# An antibody Fv against a formylmethanofuran dehydrogenase subunit E domain protein

An aspartate on a loop of the target sits where the heavy and light chains of the starting antibody meet, and both chains reach for it. Around it lie other acidic side chains, a short strand bearing leucines and a loop that presents a lysine. The target is a formylmethanofuran dehydrogenase subunit E domain-containing protein from Eubacteriales.

Target sequence: MIQEKVVIRDKNDIIEITYNDILKYHGREMIGGAALAFKIMLMTFPKLSDEIPQRGKFSFYSGIGKNGKGIIDAAEMVMRVKTYGNLELDMDYSNDKMGQEAPGGGRYYFEIGYDGKLIKLYLKEGIIPTEFINYSKLSHKCKAENIDMRIEDKEKLLSLRKELASSIMASKPEELFVIVK

Starting Fv: VH: EVQLQESGPSLVKPSQTLSLTCSVTGDSVTRKHWSWIRKFPGNKLEYMGYISYDGKTKYHPSLKSRISITRDTSKNQYYLQLNSVTTEDTATYYCASYDGKVWGAGTTVTVSS VL: DIVLTQSPATLSVTPGDSVSLSCRASQSVQGLLHWYQQKSHESPRLLIKYEDMLQSGIPSRFSGSGSGTDFTLSINSVETEDFGMYFCQQTVKSPFTFGGGTKLEIK

Folding the sequences together gives this model.
């Protein structure tokens, strides 16, 4: 099995990063979002730069706001966009864009920039299953109301997170995203 | 380094149109989203609206019938137009980047007969 | 519209005191809450984005915290340059709104 890698430069050091490396940073909770961000970076880095891209020259916009913790952690771990102050989190502008609606609001619409170039992209409809969306909304509601989620529902959500991450990682980026002209 | 500078009249008569210009240096008006924000006497801030880098706009609902935000890419400027002003539109007007990181110095506009 | 209520309206302190400024939202702003400082005759200055993300060039004595609808800006050991107005802002949903402000003044 060929292991996909994103490659970046940090000053004079070349660093290769796999999806599993991102999970060592993020943990095991929002692994589907981490997978989405990994595929975004895998697709976009060669289009943004002819050379190995340098940390500090990236920007990243997420249209699902702060709810995309797996996406945010993956973008930070690879690109340091939070550290360099180049991360934008929004839910208002993205609502006028294409992309599947997120369970917490906004749309799976993203912008990734490098050294003056910008790629805009969105997640195709149907990639995030309705069942995952429904259980994610339930989890959010339970946390907001300080109510324990039923054990059966917790187990189902955990299974849905794993299935989503596996599906995303098995997909070519072109099967997941559309680049906006 | 990005810099923003407002320009326009300091006095406008009621029922007339208020027109302000924001000149952008150090970045392109087509590369980011840009905002107009005003501060009333009494230190109350109101977010008036923004123009996105693709030229689409979003306005405060209370202003929607009389506000227009536009841009000129060749001059690297964006504009505020507020129709049918009243004395309640007296405020300091700021242009700002959408992310809130860069603000102009502000321009005080008085609406008075 | 999402209403942001700041309290207190005025906070009088001596340099060296530690203070907390409150911002309460009428509904969840999902962590898209920001803090600005505005001194007399100056434009607003962004201090904190997204609840707790300290901006470049802002002293580490400033910090943000909160959840859902209740947010706090903390200043550890206030300095004379910190006196002025403080505003919270939400950007989760248009129209974006600001709080009414807290004036931090010398006792």
């Amino acid at each position: 099995m060929i292991q996909e890698k994103v490659v970046i430069r940090d000053k004079n050091d070349i660093i290769e990063i796999t999806y599993n490396d991102i999970l060592k940073y993020h943990g095991r909770e929002m692994i589907g979002g981490a997978a989405l961000a990994f595929k975004i970076m895998l697709m976009t880095f060669p289009k943004l730069s002819d050379e190995i891209p340098q940390r500090g020259k990236f920007s990243f916009y997420s249209g699902i706001g702060k709810n995309g913790k797996g996406i945010i952690d993956a973008a930070e771990m690879v690109m340091r966009v939070k550290t360099y102050g180049n991360l934008e989190l929004d839910m208002d502008y993205s609502n006028d864009k294409m992309g599947q609606e997120a369970p917490g609001g906004g749309r799976y619409y993203f912008e990734i920039g490098y050294d003056g170039k910008l790629i805009k992209l969105y997640l195709k409809e149907g990639i995030i299953p309705t069942e995952f969306i429904n259980y994610s909304k339930l989890s959010h509601k339970c946390k907001a109301e300080n109510i324990d989620m039923r054990i059966e529902d917790k187990e189902k959500l955990l299974s849905l997170r794993k299935e989503l991450a596996s599906s995303i990682m098995a997909s070519k980026p072109e099967e997941l995203f559309v680049i906006v002209k | 380094e990005v810099q923003l500078q407002e320009s326009g009249p300091s006095l406008v008569k009621p029922s007339q149109t208020l027109s302000l210009t924001c000149s952008v240096t150090g970045d392109s008006v087509t590369r980011k989203h840009w905002s107009w924000i005003r501060k009333f006497p009494g230190n109350k801030l109101e977010y008036m609206g923004y123009i996105s880098y693709d030229g689409k706009t979003k306005y405060h609902p209370s202003l929607k019938s009389r506000i227009s935000i536009t841009r000129d890419t060749s001059k690297n400027q964006y504009y505020l137009q507020l129709n049918s002003v009243t004395t309640e539109d007296t405020a300091t007007y700021y242009c700002a980047s959408y992310d809130g990181k860069v603000w102009g110095a502000g321009t005080t506009v008085t609406v008075s007969s | 519209d999402i209403v942001l209520t700041q309290s207190p309206a005025t906070l009088s302190v001596t340099p060296g005191d530690s203070v907390s400024l409150s911002c309460r939202a009428s509904q969840s702003v999902q962590g898209l809450l920001h803090w600005y400082q505005q001194k007399s005759h100056e434009s607003p200055r962004l201090l904190i984005k997204y609840e707790d993300m300290l901006q470049s060039g802002i002293p580490s004595r400033f910090s943000g915290s909160g959840s859902g609808t209740d947010f706090t800006l903390s200043i550890n050991s206030v300095e004379t340059e910190d006196f002025g107005m403080y505003f919270c802002q939400q950007t989760v949903k248009s129209p974006f709104t600001f709080g009414g402000g807290t004036k931090l003044e010398i006792k």

All structures and effects on binding described here are computed predictions, not measurements. Binder residues carry H: or L: for the heavy or light chain, and residues without a prefix belong to the target. Numbering runs sequentially along each chain rather than following an antibody scheme.

The central aspartate is Asp92. At the start, CDR-H2 lies over Tyr93, CDR-H3 meets Asp90, and CDR-L2 covers Lys66 and Leu89. Each design is made from the incumbent, the best design so far, and compared with it.

## H:Tyr98Lys

With H:Tyr98Lys, the design ranks better than the starting Fv. The CDR-H3 tyrosine lies against Asp90 and hydrogen-bonds to it, whereas lysine forms a salt bridge. A positive charge probably suits this acidic stretch better than a neutral hydroxyl. CDR-H2 also adjusts, gaining contacts with target Ser94 while H:Tyr53 loses Glu111. The mutation is carried forward.

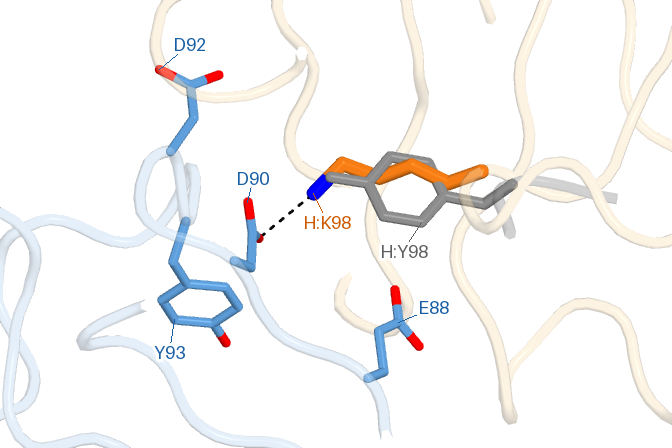
H:Tyr98Lys, with the old side chain in gray, the new one in orange, and target Glu88, Asp90, Asp92 and Tyr93 in blue. Dashes in these pictures mark polar contacts in a single prediction; only those that persist from model to model count as bonds in the text.

## H:Tyr50Asn

H:Tyr50Asn ranks worse than the incumbent. This CDR-H2 tyrosine hydrogen-bonds to the side chain and backbone of Asp92 and rests on target Ser94. Asparagine makes no lasting contact, presumably because its amide cannot reach as far. Tyrosine stays.

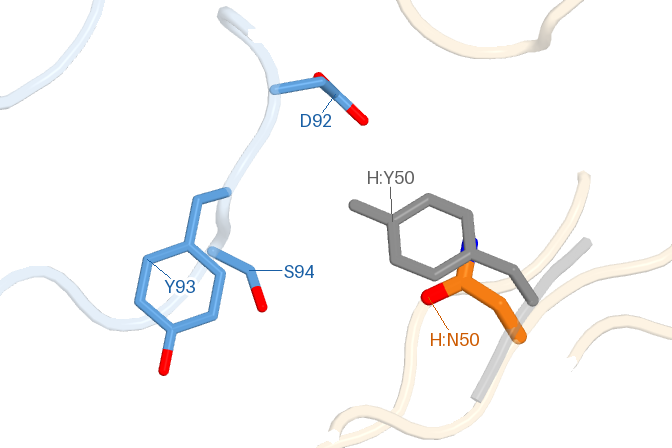
H:Tyr50Asn beside target Asp92, Tyr93 and Ser94.

## L:Tyr50Ile

L:Tyr50Ile leaves the ranking about level and is not kept. In CDR-L2, tyrosine lies against Lys66, Glu88 and Leu89, with hydrogen bonds from its own backbone to Lys66 and from its hydroxyl to the Leu89 backbone. Isoleucine gives up these bonds and Glu88 but adds Leu87. That nonpolar contact, along with new heavy-chain contacts at Met98, Lys120 and Val180, may offset the loss.

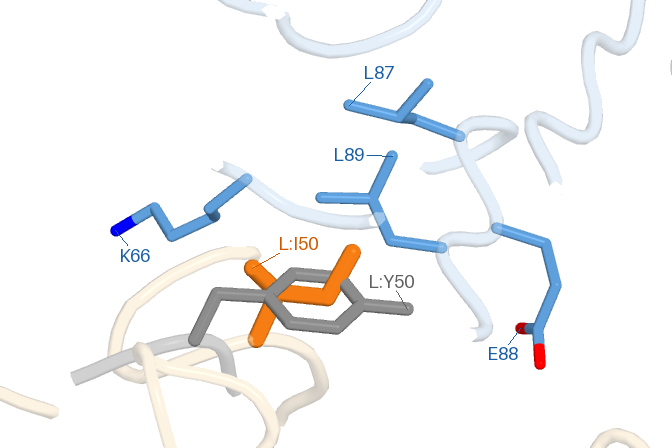
L:Tyr50Ile among Lys66, Leu87, Glu88 and Leu89.

## L:Tyr50Val

The L:Tyr50Val design ranks far worse. Valine still touches Lys66 and Leu89, but has neither tyrosine's hydrogen bonds nor isoleucine's reach to Leu87. Elsewhere the light chain loses hydrogen bonds to Gly104 and Asp92, although L:Lys49 gains a salt bridge with Glu88. The smaller side chain seems to return too little for what it removes.

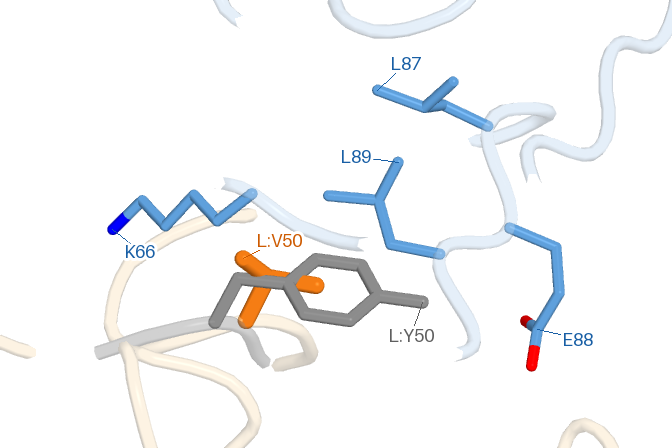
L:Tyr50Val with Lys66, Leu87, Glu88 and Leu89.

## L:Gly31Phe + L:Glu51Ser

Together, L:Gly31Phe + L:Glu51Ser rank far worse. In the incumbent, the CDR-L1 glycine only grazes Lys66, while the CDR-L2 glutamate forms a salt bridge with it. The variant cannot be placed reliably on the target, so its contacts are unknown. Crowding by the new ring and loss of the negative charge are both plausible causes, and this design cannot separate them.

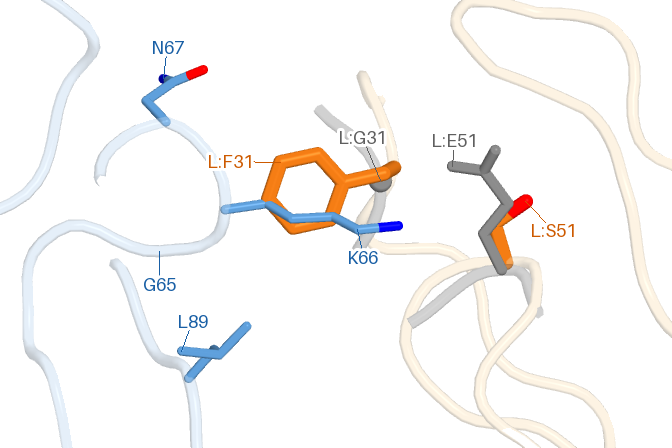
L:Gly31Phe + L:Glu51Ser laid onto the incumbent's pose, near Gly65, Lys66, Asn67 and Leu89.

## H:Tyr50His + L:Tyr50Arg

Combining H:Tyr50His + L:Tyr50Arg gives a design that ranks far worse. The tyrosines that hydrogen-bond to Asp92 and to the Leu89 backbone are both gone, and no dependable arrangement of the complex emerges. Histidine may be too short for Asp92, and arginine may be repelled by Lys66, but the share of each is unclear.

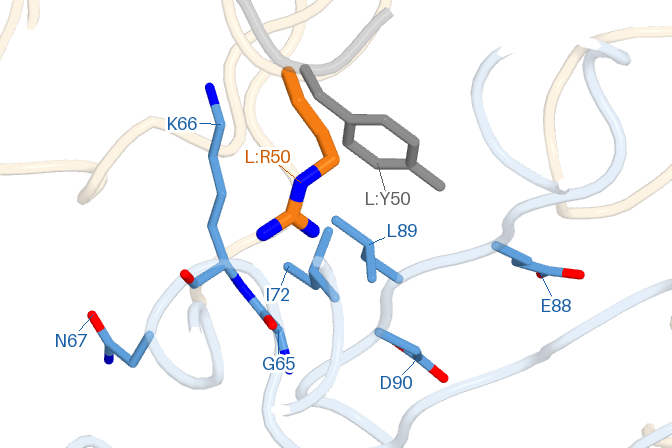
L:Tyr50Arg laid onto the incumbent's pose, with target residues including Lys66, Glu88 and Leu89.

## H:Thr30Pro

H:Thr30Pro ranks about the same as the incumbent. Neither residue has a persistent contact with the target from this CDR-H1 position. Proline's backbone restraint appears to be tolerated without benefit, and threonine is retained.

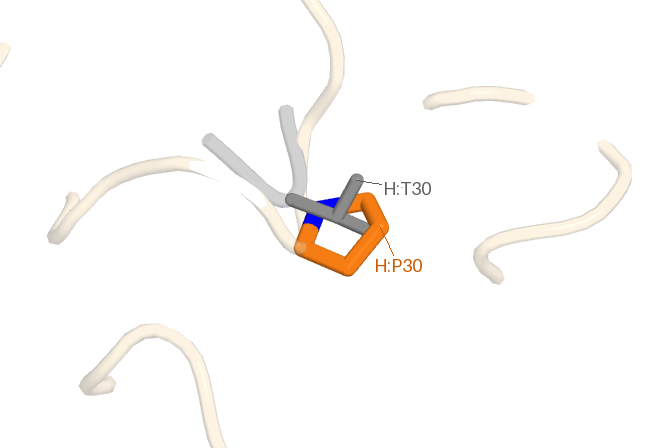
H:Thr30Pro, with no target residue near enough to be drawn.

## L:Tyr50Ser + L:Ser94Tyr

The design carrying L:Tyr50Ser + L:Ser94Tyr ranks far worse. It removes the ring that covers Lys66 and Leu89, and puts a bulky ring where a CDR-L3 serine hydrogen-bonds to Asp92. Its position on the target is too uncertain for new contacts to be read. A gap at the first site, crowding at the second, or both could be responsible.

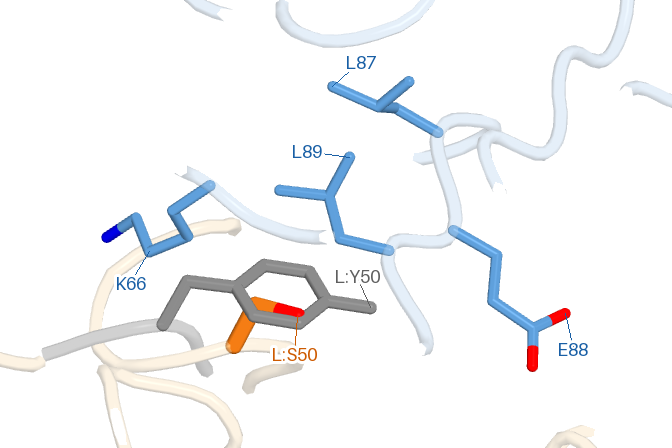
L:Tyr50Ser beside Lys66, Leu87, Glu88 and Leu89.

## L:Tyr50Phe

With L:Tyr50Phe, the Fv ranks worse. Phenylalanine preserves the backbone hydrogen bond to Lys66 and the packing against Glu88 and Leu89. It no longer rests on Lys66, however, and has no hydroxyl for the Leu89 backbone. Light-chain hydrogen bonds to Gly104 and Asp92 also lapse. The hydroxyl probably helps to seat the chain, and no new Leu87 contact compensates for its absence.

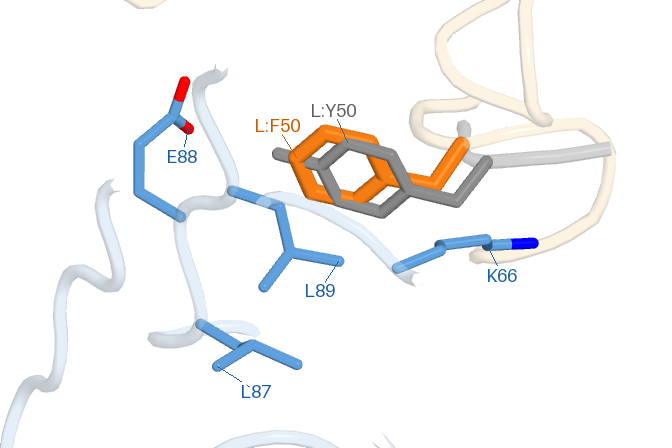
L:Tyr50Phe among Lys66, Leu87, Glu88 and Leu89.

## L:Met53Trp

L:Met53Trp ranks better and becomes the incumbent. Methionine at this CDR-L2 position touches only Lys82, while tryptophan also spreads over Leu87 and Leu89. The broad indole likely buries more of the strand's nonpolar surface, enough to outweigh a lost hydrogen bond between the L:Ser94 backbone and Asp92.

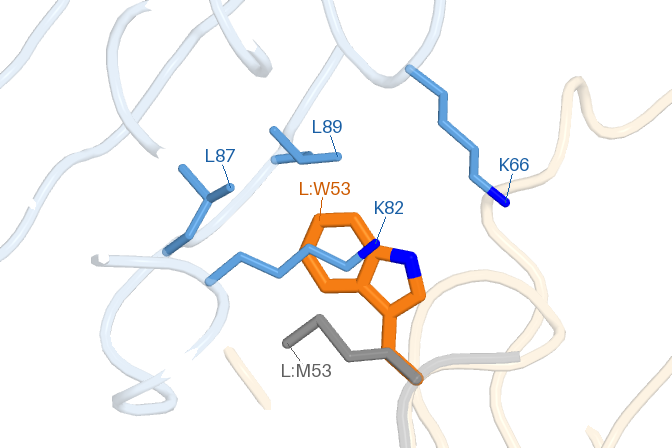
L:Met53Trp with Lys66, Lys82, Leu87 and Leu89.

## H:Tyr53Lys + L:Gln30Glu

The pair H:Tyr53Lys + L:Gln30Glu ranks better, and both mutations are carried forward. In CDR-H2, tyrosine's contacts with Tyr93, Tyr109 and Lys120 give way to a salt bridge between the new lysine and Glu111. Next door, H:Asp54 pairs with Lys120. In CDR-L1, glutamate keeps glutamine's hydrogen bond to Asn67 and its contact with Met91. The L:Ser94 backbone also regains Asp92.

The matched charges around CDR-H2 are an attractive explanation, but neither mutation is tested alone, so the gain belongs to the pair.

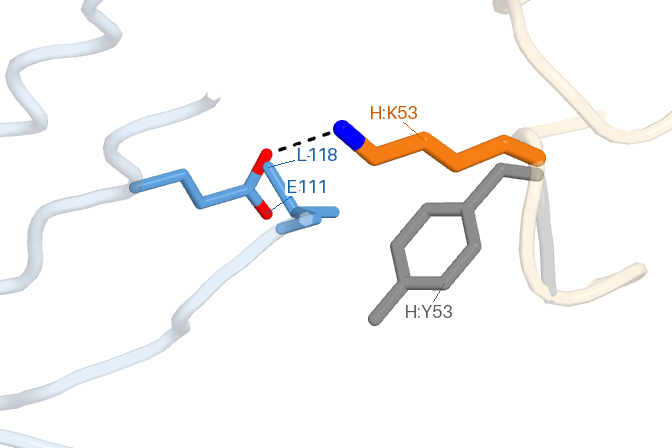
H:Tyr53Lys near Glu111 and Leu118, with the earlier binder laid onto the new pose.

## L:Tyr50Ile on the current incumbent

Made in this background, L:Tyr50Ile ranks worse. Isoleucine again forfeits tyrosine's hydrogen bonds, and now touches Lys66 and Leu89 without gaining Leu87. L:Asp52 also loses its salt bridge with Lys66, and L:Trp53 loses a contact with Ile72. With tryptophan already covering Leu87, isoleucine may have nothing left to offer. A mutation that is neutral in one background can be costly in another.

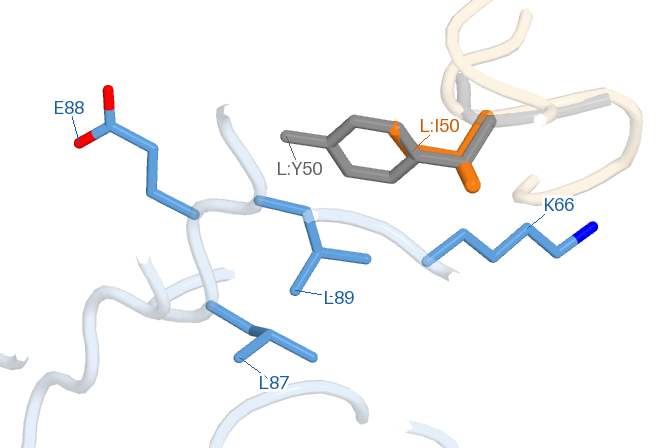
L:Tyr50Ile beside Lys66, Leu87, Glu88 and Leu89.

## L:Ser94Ala

The ranking is essentially unchanged by L:Ser94Ala. Alanine lacks serine's side-chain hydrogen bond to Asp92 but keeps the one from the backbone. The hydroxyl seems dispensable, perhaps because Asp92 has other partners such as H:Lys58. The incumbent keeps its serine.

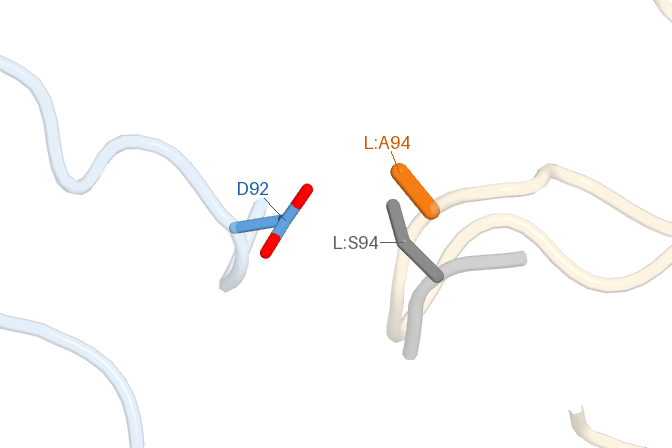
L:Ser94Ala next to Asp92.

## L:Tyr50Arg

On its own, L:Tyr50Arg ranks far worse. Tyrosine's fit against Lys66 and Leu89 is removed, and the variant finds no trustworthy placement. In this background, arginine is enough to cause a large drop without any change at H:Tyr50. A flexible cation probably sits poorly between a lysine and a leucine, even with Glu88 nearby.

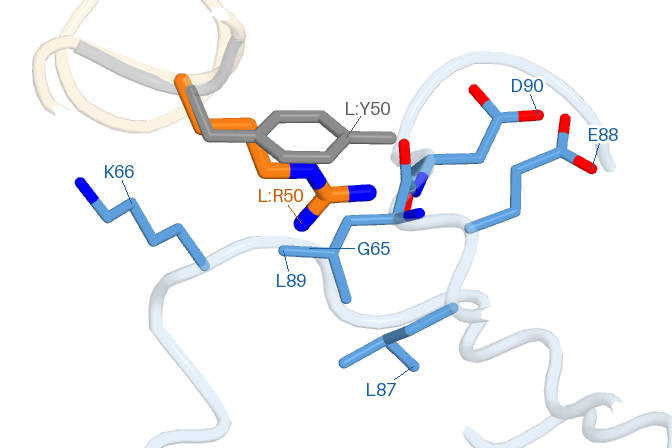
L:Tyr50Arg laid onto the incumbent's pose, with neighbors including Lys66, Leu87, Glu88 and Leu89.

## H:Ser52Asp

H:Ser52Asp ranks roughly level with the incumbent and is not adopted. By this stage the CDR-H2 serine has no stable partner on the target, and aspartate only brushes Asn95. H:Lys58 loses its hydrogen bond to the Asp92 backbone at no evident cost. The added charge forms no salt bridge with the target, which may be why it matters so little.

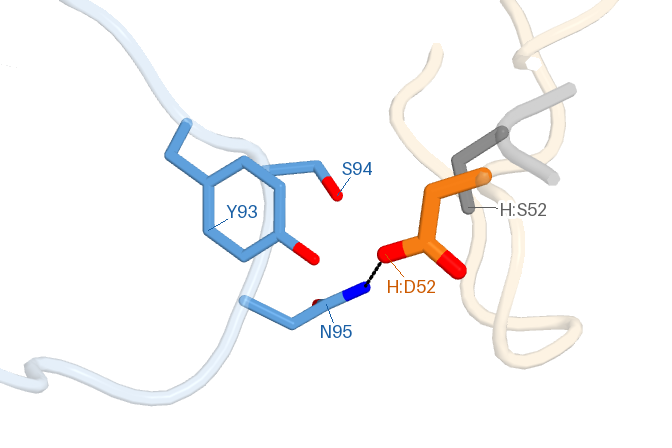
H:Ser52Asp near target Tyr93, Ser94 and Asn95.

## H:Lys56Arg + L:Leu32Met

With H:Lys56Arg + L:Leu32Met the design ranks about the same, and the incumbent stands. In CDR-H2, lysine's salt bridge with Asp96 is replaced by a glancing contact between arginine and target Ser94. In CDR-L1, methionine keeps leucine's contacts with Asp90 and Met91 and extends to Gly65 and Leu89. Wider packing may cancel the lost charge pair, or both changes may be minor.

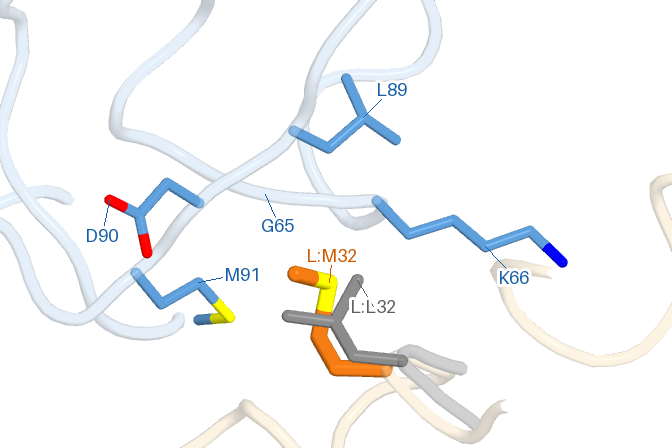
L:Leu32Met among Gly65, Lys66, Leu89, Asp90 and Met91.

## H:Tyr53Lys + H:Tyr98Lys + L:Gln30Glu + L:Met53Trp

The best design overall carries these four mutations. It ranks far better than the starting Fv, and its interface is predicted with confidence.

Final Fv: VH: EVQLQESGPSLVKPSQTLSLTCSVTGDSVTRKHWSWIRKFPGNKLEYMGYISKDGKTKYHPSLKSRISITRDTSKNQYYLQLNSVTTEDTATYYCASKDGKVWGAGTTVTVSS VL: DIVLTQSPATLSVTPGDSVSLSCRASQSVEGLLHWYQQKSHESPRLLIKYEDWLQSGIPSRFSGSGSGTDFTLSINSVETEDFGMYFCQQTVKSPFTFGGGTKLEIK

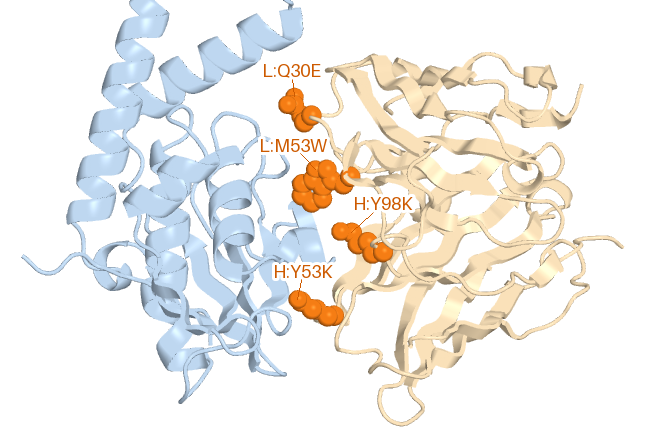
The whole final complex, with the target in pale blue, the binder in pale orange and the side chains that differ from the start as orange spheres.

## What the target asks of a binder

Along the acidic part of the site, the predictions favor lysines that meet specific carboxylates: H:Lys98 at Asp90, H:Lys58 at Asp92 and H:Lys53 at Glu111. Only the first is shown to help in isolation. The target's own lysines are met by acids, with L:Glu51 and L:Asp52 at Lys66 and H:Asp54 at Lys120. Near Asp92, H:Tyr50 is preferred to the shorter asparagine.

On the leucine-bearing strand, the predictions favor large aromatic side chains. L:Trp53 covers Ile72, Lys82, Leu87 and Leu89, while L:Tyr50 combines packing with a hydrogen bond to the Leu89 backbone. No replacement tried improves on that tyrosine, and isoleucine matches it only in an earlier background.

For predicted affinity, the clearest things to avoid are valine or arginine in place of L:Tyr50. Bulky rings at L:Gly31 and L:Ser94 also deserve caution, although each is tested only alongside another mutation. Little is expected from proline at H:Thr30, aspartate at H:Ser52 or alanine at L:Ser94, none of which gains a firm new partner on the target.